Antibody Fv variants against an Acidobacteriota methyltransferase-domain protein

The target is the methylated-DNA-[protein]-cysteine S-methyltransferase DNA binding domain-containing protein from Acidobacteriota.

Target sequence: MLLPIERAIRAIPRGKVSTYGAIARAAGFPGAARQVAKVLRRSFGLPWQRVLGAGGEIKLRGDSAIEQRLRLEAEGVRFRGRKVDMKAHEFKALRLKK

Starting Fv sequence: VH: EVQLVQSGAEVKKPGESLKISCKGSGYTFTIYRIAWVRQMPGKGLEWMGMILPAFSYIRYSPSFQGQVTISADKSITTAYLQWSSLKASDTAMYYCARTGDDGANKLAYWGQGTLVTVSS VL: DIVMTQTPLSSPVTLGQPASISCRSSQSLEKDDIFVRLSWLQQRPGQPPRLLIYKGSNRFSGVPDRFSGSGAGTDFTLKISRVEAEDVGVYYCMQSLESPYTFGGGTKVEIK

The predicted pose of the binder on its target:
């Protein structure tokens, strides 16, 4: 479970984002959004800034939330208020290869 | 390899100004925070503040707000800590530290320290 | 400000024996259920601090496996399974959840 989730996160390119739920589905584990958070908790070097809550919400708290927004803006990701413009930036090709 | 190289030791008198530096190399300078940490002689560690150079995003500990200035020059990958008027109580070791890659803001890489001595 | 309380202040240890250092925060360091914003640093005599443990339990690169971190919420522990002479120094916990980042008061580990 952890390795497929890690691969799905790593596949998200600069300037694109995905959600905890979408990553879990792409990894083959629909409904395992909490496992995506667990992978991020234990990982090093993953593009953590590109992972968002439903609707493009930043789920991190404190200074990590500020850094997530700043890093995404540096990648060219646009926000509408507090949420990422998911129509523009969601990585829809995030699927496991058959 | 990530390296932080700080400017050399300073001996100053009260009332003088000072600007010490922290040059980063081996990474993309602009997208990682540089923090400044004070250690008074024989004491523990105190976080003074930090800068994220890409956005000139600066935060100070309330204890140091108005007492020091944190800045960076992106063109030479260097962060600075500056006093306009030193006090004897500013005598301390000053470290710069860079955050890691994971968004948890750990202080992963440390400079060698700059000893600042302020005496009359 | 989040207050970090470390115990003990001093930990004299026989060479080869374990050491255990406790850190307690005034607020939970895992409020978002994603990141644990607790680190452990080592400062050997005359040297700058170095990172040992991040996110509560992850060993940083180059840190020997005799160092381990555990805990959750407000209570965290650093353990050294078998203390070596090179482990002498002061150990600090640090929270990075919110500014100002704060450190515990330090624990001096020394060989008795």
């Amino acid at each position: 479970m952890l390795l497929p989730i890690e691969r799905a996160i790593r596949a998200i390119p600069r300037g694109k984002v995905s959600t905890y739920g979408a990553i879990a589905r792409a990894a083959g584990f629909p409904g395992a959004a909490r496992q995506v958070a667990k992978v991020l908790r234990r990982s090093f070097g993953l593009p953590w800034q590109r992972v968002l809550g439903a609707g493009g919400e930043i789920k991190l708290r404190g200074d990590s939330a500020i850094e997530q927004r700043l890093r995404l803006e540096a990648e060219g990701v646009r926000f509408r208020g507090r949420k990422v413009d998911m129509k523009a930036h969601e990585f829809k090709a995030l699927r496991l290869k058959k | 390899e990530v390296q932080l190289v700080q400017s050399g030791a300073e001996v100053k008198k009260p009332g003088e100004s000072l600007k010490i530096s922290c040059k980063g190399s081996g990474y993309t300078f602009t997208i990682y925070r540089i923090a400044w940490v004070r250690q008074m002689p024989g004491k523990g560690l105190e976080w003074m503040g930090m800068i994220l150079p890409a956005f000139s995003y600066i935060r100070y500990s309330p204890s140091f707000q108005g007492q020091v200035t944190i800045s960076a020059d992106k063109s030479i990958t260097t962060a600075y800590l500056q006093w306009s008027s030193l006090k004897a109580s500013d005598t301390a070791m000053y470290y710069c530290a860079r955050t890691g890659d994971d968004g948890a803001n750990k202080l992963a890489y440390w400079g060698q320290g700059t000893l600042v001595t302020v005496s009359s | 400000d989040i207050v970090m309380t470390q115990t003990p202040l001093s930990s004299p240890v026989t060479l080869g024996q374990p050491a255990s250092i406790s850190c307690r925060s005034s607020q939970s360091l895992e409020k978002d259920d994603i990141f644990v914003r607790l680190s452990w640093l080592q400062q050997r005599p005359g040297q700058p601090p170095r990172l040992l443990i991040y996110k509560g339990s992850n060993r940083f690169s180059g840190v020997p496996d005799r160092f381990s971190g555990s805990g959750a919420g407000t209570d965290f522990t650093l353990k050294i399974s078998r203390v070596e002479a090179e482990d002498v120094g002061v150990y600090y916990c640090m929270q990075s959840l919110e500014s100002p980042y704060t450190f515990g008061g330090g624990t001096k580990v020394e060989i008795k």

All structures and binding outcomes here are computational predictions, and none comes from an experiment.

1. The first mutant carries H:R33F in CDR-H1 (H: and L: mark the heavy and light chains, each numbered sequentially, and target residues have no prefix). In the starting design, which is the initial baseline, H:R33 lies against D63, hydrogen bonds to its backbone and forms a salt bridge with E67. Predicted affinity increases, and the mutant becomes the baseline. The phenylalanine stays against D63 without the polar bonds, and the neighbouring H:Y32 comes into contact with R71. An aromatic ring probably suits this helical surface better than a flexible, charged side chain that is costly to remove from water.

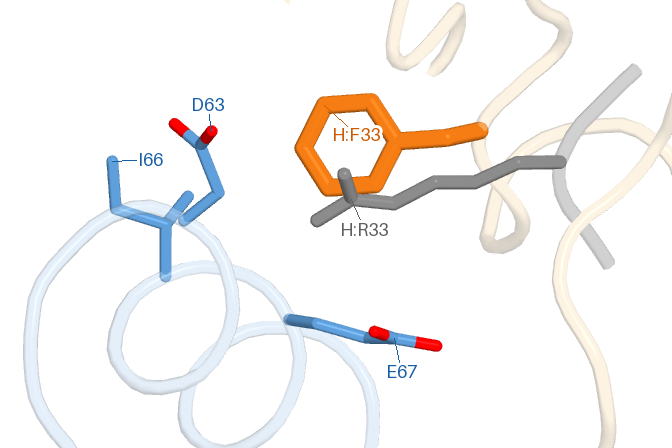
H:R33F beside target residues D63, I66 and E67, with the old side chain in gray, the new one in orange and the target's residues in blue. Only one of the repeated predictions is pictured each time, with dashes for its possible hydrogen bonds; the text follows the consensus of the predictions, so the two can differ.

2. H:D102E lengthens a CDR-H3 aspartate that only grazes W48. The modelled interaction gets weaker, so H:D102 is retained. The glutamate rests against F44 and hydrogen bonds to the backbone of G45. These added contacts do not explain the decline, although ordering a longer acidic side chain beside an aromatic patch may cost more than they return.

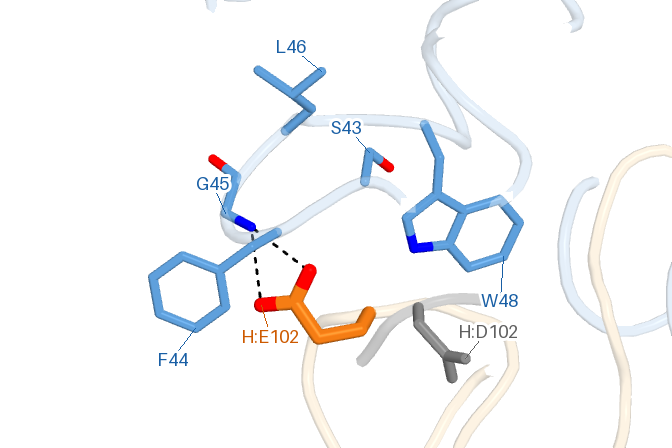
H:D102E with target residues S43, F44, G45, L46 and W48.

3. L:I34R replaces a CDR-L1 isoleucine that sits against Y20, K59 and L60. The change is expected to reduce affinity and is not kept. The arginine gives up that packing and ends up near the target's own R34. H:K106 gains contact with F44 and L:K55 bonds to the backbone of R41, but L:D33 loses its backbone hydrogen bond to R41 and L:F35 leaves L40. Lost hydrophobic contact and repulsion between like charges are the likely causes.

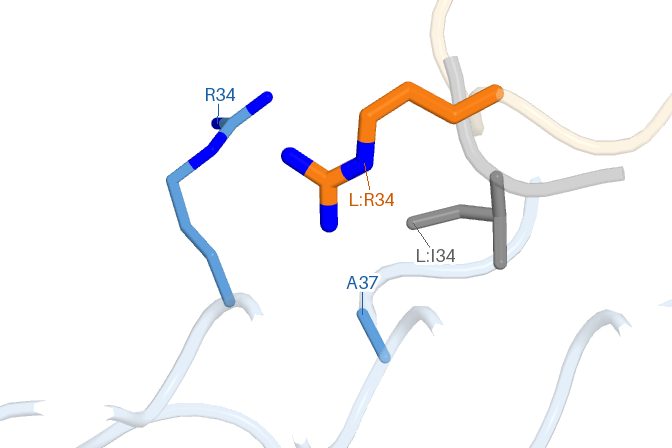
L:I34R near target residues R34 and A37, with the previous binder superposed on the new pose.

4. H:A54E puts an acid in CDR-H2, where the alanine has no consistent contact with the target. The modelled interaction gets much stronger, and the baseline becomes H:R33F + H:A54E. The glutamate itself merely brushes A74. Across the interface, L:K31 now meets R61, L:D32 meets L60 and L:I34 meets A37, while L:R37 loses a hydrogen bond to S64. The local contact cannot account for so large a gain. A shift in pose that seats CDR-L1 better is one possibility, as is longer-range attraction to this arginine-rich target.

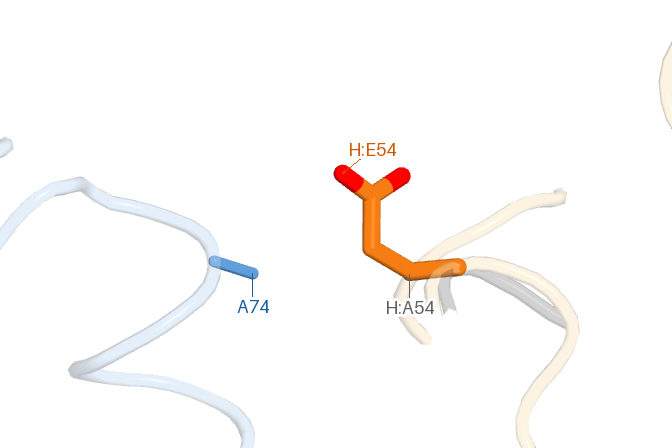
H:A54E and target residue A74, with the previous binder superposed on the new pose.

5. L:D33Y alters a CDR-L1 residue whose backbone hydrogen bonds to R41. By the model, this mutant is far less likely to bind, and the baseline stands. The tyrosine lies against Y20, A37 and K59. The heavy chain gains contacts with D63 and W48, but H:F55 leaves A74, and H:D101 loses both its contact with F44 and its backbone bond to G45. The ring may displace the Fv as it finds room, and the change also removes a negative charge from a basic part of the site.

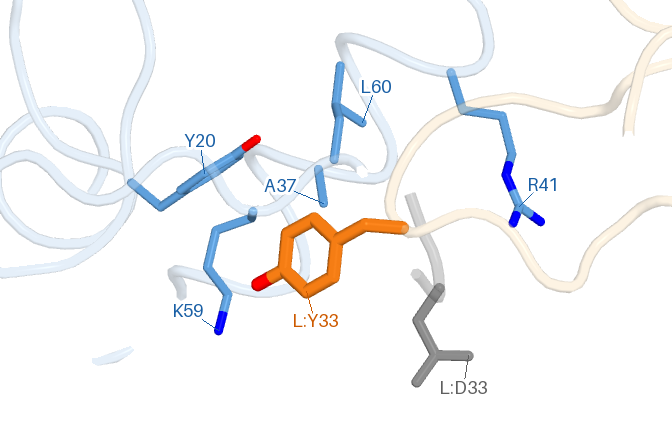
L:D33Y among target residues Y20, A37, R41, K59 and L60.

6. L:D32K reverses the charge of the adjacent aspartate, which touches L60 and hydrogen bonds to the backbone of R61. Predicted affinity decreases sharply, and the change is dropped. The lysine still contacts R61 and bonds to it through its own backbone. L:F35 and L:V36 move against R41, but the L:D33 bond to R41 disappears, as do the contacts of L:K31 with R61 and H:Y109 with F44. A positive charge near K59 and R61 probably unsettles the loop.

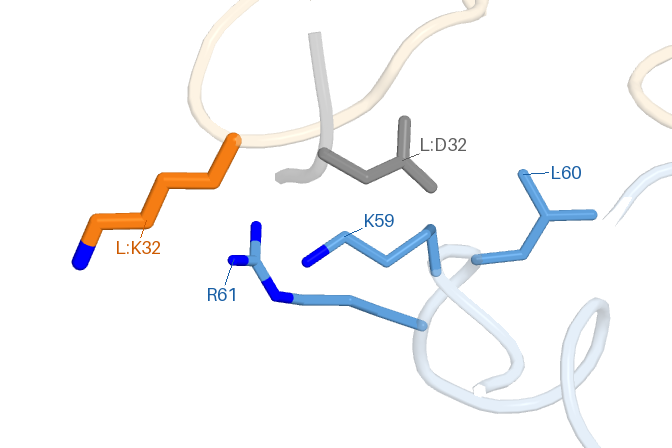
L:D32K alongside target residues K59, L60 and R61.

7. H:K106L substitutes leucine for the CDR-H3 lysine that forms a salt bridge with E67. The result is a much weaker modelled interaction, so the lysine stays. The leucine makes no lasting contact, H:F33 separates from E67, and H:F55 separates from E73 and A74. New contacts from H:M50, H:Y57 and H:R59 to D63 do not compensate. The salt bridge appears to hold the heavy chain along this helix, a role that may matter more once H:R33 is gone.

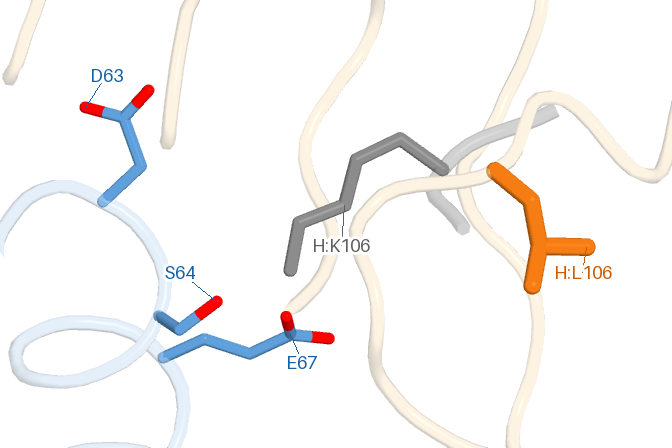
H:K106L with target residues D63, S64 and E67.

8. L:N58E changes a CDR-L2 asparagine that hydrogen bonds to the backbone of R41 and rests against R42. It is expected to reduce affinity greatly and is not carried forward. The glutamate forms a salt bridge with R42 but loses the bond to R41. In the heavy chain, H:F55 leaves E73 and A74, and the backbone bond between H:D101 and G45 breaks. An amide can donate a hydrogen bond to a backbone carbonyl whereas a carboxylate cannot, and that bond may position the Fv more precisely than the new ion pair does.

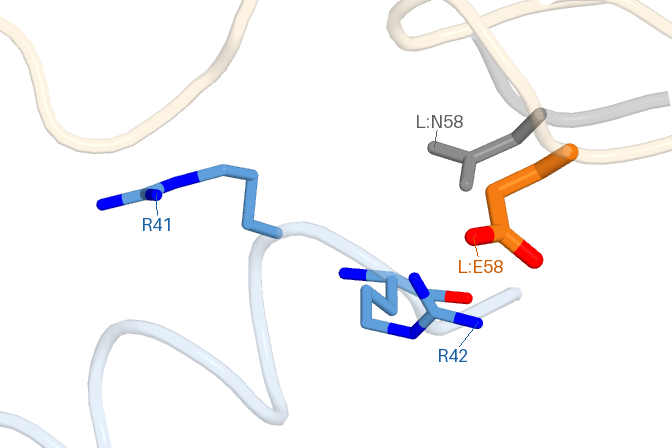
L:N58E next to target residues R41 and R42.

9. H:L52F enlarges a CDR-H2 leucine that contacts L70. The mutant is more likely to bind, by the model, and H:L52F joins H:R33F + H:A54E in the baseline. The phenylalanine spans L70 and R71. Nearby, H:I31 settles against R71, H:F33 reaches L70 and H:R59 forms a salt bridge with D63. The broader ring plausibly fills out the hydrophobic packing over L70 and the aliphatic part of R71.

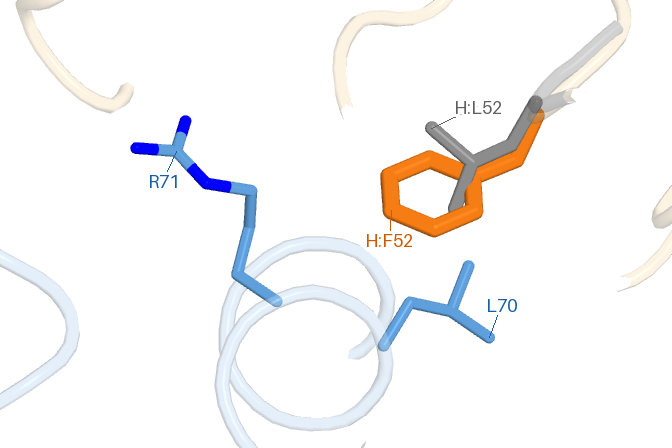
H:L52F with target residues L70 and R71.

10. L:E98H exchanges a CDR-L3 glutamate that has only marginal contact with D63. Predicted affinity is about the same, and the baseline is retained. The histidine skims G62 and D63, and the salt bridge from H:R59 to D63 is lost. The position seems too peripheral for this exchange to matter.

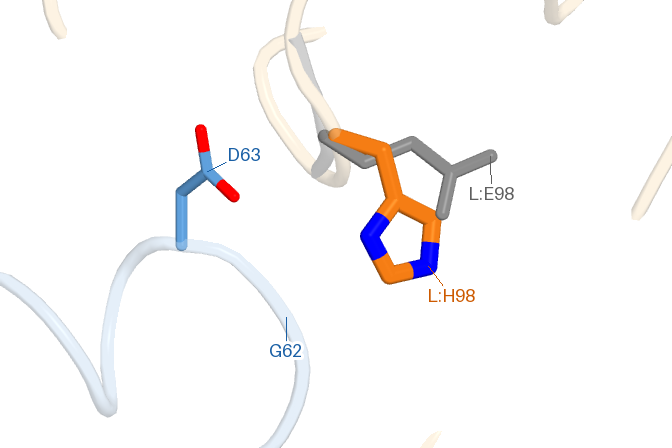
L:E98H beside target residues G62 and D63.

11. L:R37K shortens a CDR-L1 arginine that hydrogen bonds to the backbone of R61. The modelled interaction holds roughly steady, and the change is not adopted. Lysine makes the same bond, while H:K106 gains contact with D63 and H:R59 again loses its salt bridge. Either flexible, basic donor apparently serves here.

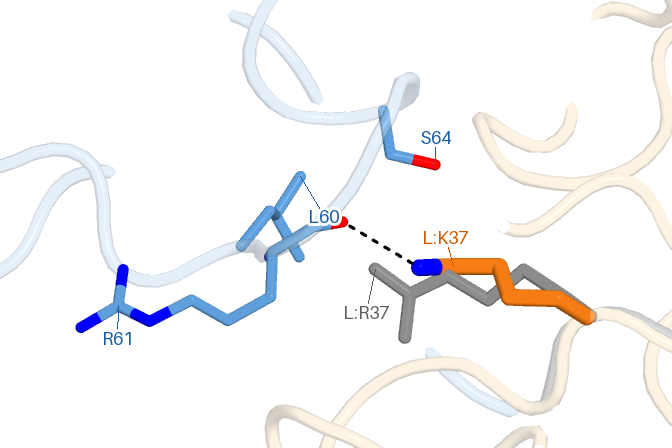
L:R37K with target residues L60, R61 and S64.

12. H:T99L replaces a threonine at the base of CDR-H3 that lies just within reach of E67. Little effect on affinity is expected, so H:T99 remains. The leucine has no stable target contact, L:F35 trades W48 for R41, and H:D101 moves off F44. Neither side chain engages the target closely, which probably explains the tolerance.

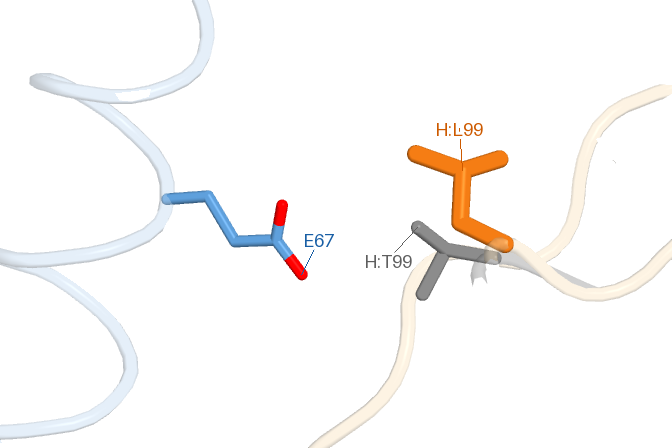
H:T99L and target residue E67.

13. L:R37W places an indole where the baseline arginine bonds to the backbone of R61. Predicted affinity falls steeply, and the arginine is kept. The tryptophan sits against S64 and makes no bond to R61. Although H:M50 gains D63 and L:F35 gains R41, H:I31 loses its packing against R71, and H:D101 loses F44 and the bond to G45. Since lysine is tolerated, the likely problem is the missing hydrogen bond, the lost charge, the rigid bulk or some combination of these.

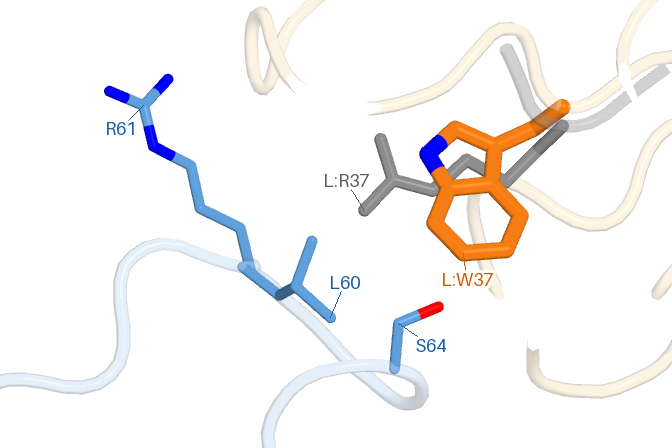
L:R37W with target residues L60, R61 and S64.

14. H:F33Y adds a hydroxyl to the CDR-H1 ring that now lies against E67 and L70. By the model, the mutant is about as likely to bind as the baseline, which keeps H:F33. Tyrosine contacts the same residues and forms no new hydrogen bond to the target. This suggests that the ring supplies the advantage over arginine and that the hydroxyl is simply accommodated.

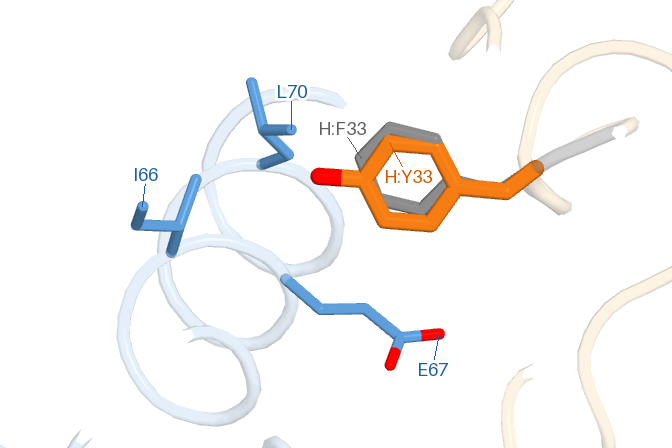
H:F33Y alongside target residues I66, E67 and L70.

15. H:D101Y changes a CDR-H3 aspartate that touches F44 and shares a backbone-to-backbone hydrogen bond with G45. Predicted affinity is essentially unchanged, and H:D101 is retained. The tyrosine preserves the backbone bond, lies along G45, L46, P47, W48, Q49 and R71, and hydrogen bonds to Q49. However, neither it nor H:Y109 now contacts F44, and H:I31 exchanges its packing against R71 for a backbone bond. The wider footprint may only offset what is lost at F44.

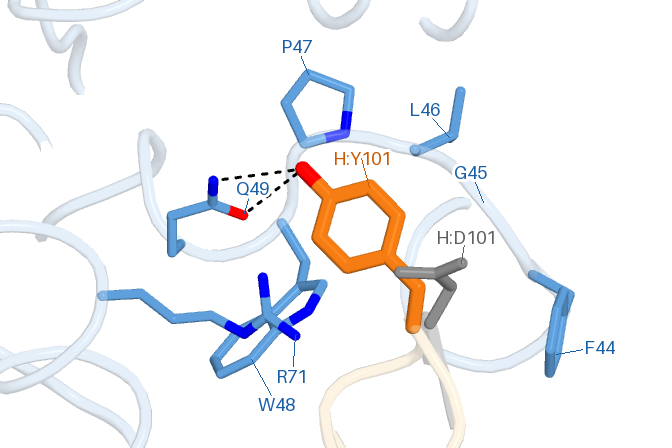
H:D101Y among target residues F44 to Q49 and R71.

The best design in the series is H:R33F + H:A54E + H:L52F. Its modelled interaction is much stronger than that of the starting Fv, and its interface is predicted with confidence.

Final Fv sequence: VH: EVQLVQSGAEVKKPGESLKISCKGSGYTFTIYFIAWVRQMPGKGLEWMGMIFPEFSYIRYSPSFQGQVTISADKSITTAYLQWSSLKASDTAMYYCARTGDDGANKLAYWGQGTLVTVSS VL: DIVMTQTPLSSPVTLGQPASISCRSSQSLEKDDIFVRLSWLQQRPGQPPRLLIYKGSNRFSGVPDRFSGSGAGTDFTLKISRVEAEDVGVYYCMQSLESPYTFGGGTKVEIK

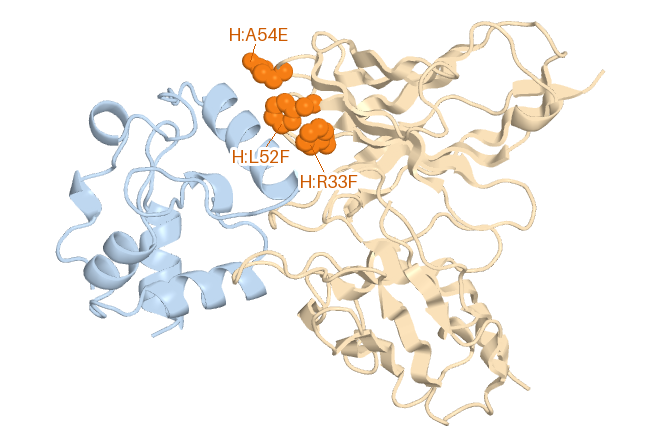
The whole final complex, with the target in pale blue, the binder in pale orange and the side chains that differ from the start as orange spheres.

Along the target helix from D63 to A74, the predictions favor aromatic packing supported by a charge pair. Phenylalanine or tyrosine at H:33 and phenylalanine at H:52 join H:F55 and H:Y57 around L70, while lysine at H:106 pairs with E67. Glutamate is strongly preferred to alanine at H:54, for reasons its direct contact leaves unclear. L:S99 and L:Y101 hydrogen bond to D63, and H:Y109, L:Y54 and L:F60 gather around F44, although no mutant tests these residues.

On the basic surface around R41 and K59 to R61, the predictions favor aspartates at L:32 and L:33, a hydrophobic isoleucine at L:34, and side chains that can donate hydrogen bonds to the target backbone: arginine or lysine at L:37 and asparagine at L:58. In CDR-H3 they favor aspartate over glutamate at H:102, along with an intact backbone bond from H:101 to G45, whose loss accompanies several large declines.

The changes to avoid, by the model, are positive charge at L:32 or L:34, bulky rings at L:33 or L:37, an acid at L:58 and a hydrophobic replacement for H:K106. The changes tried at L:98, H:99 and H:101 offer no clear gain. Extra contacts alone are a poor guide: the salt bridge from H:R59 to D63 comes and goes without tracking predicted affinity, and the favored designs are those that keep both chains seated across the site.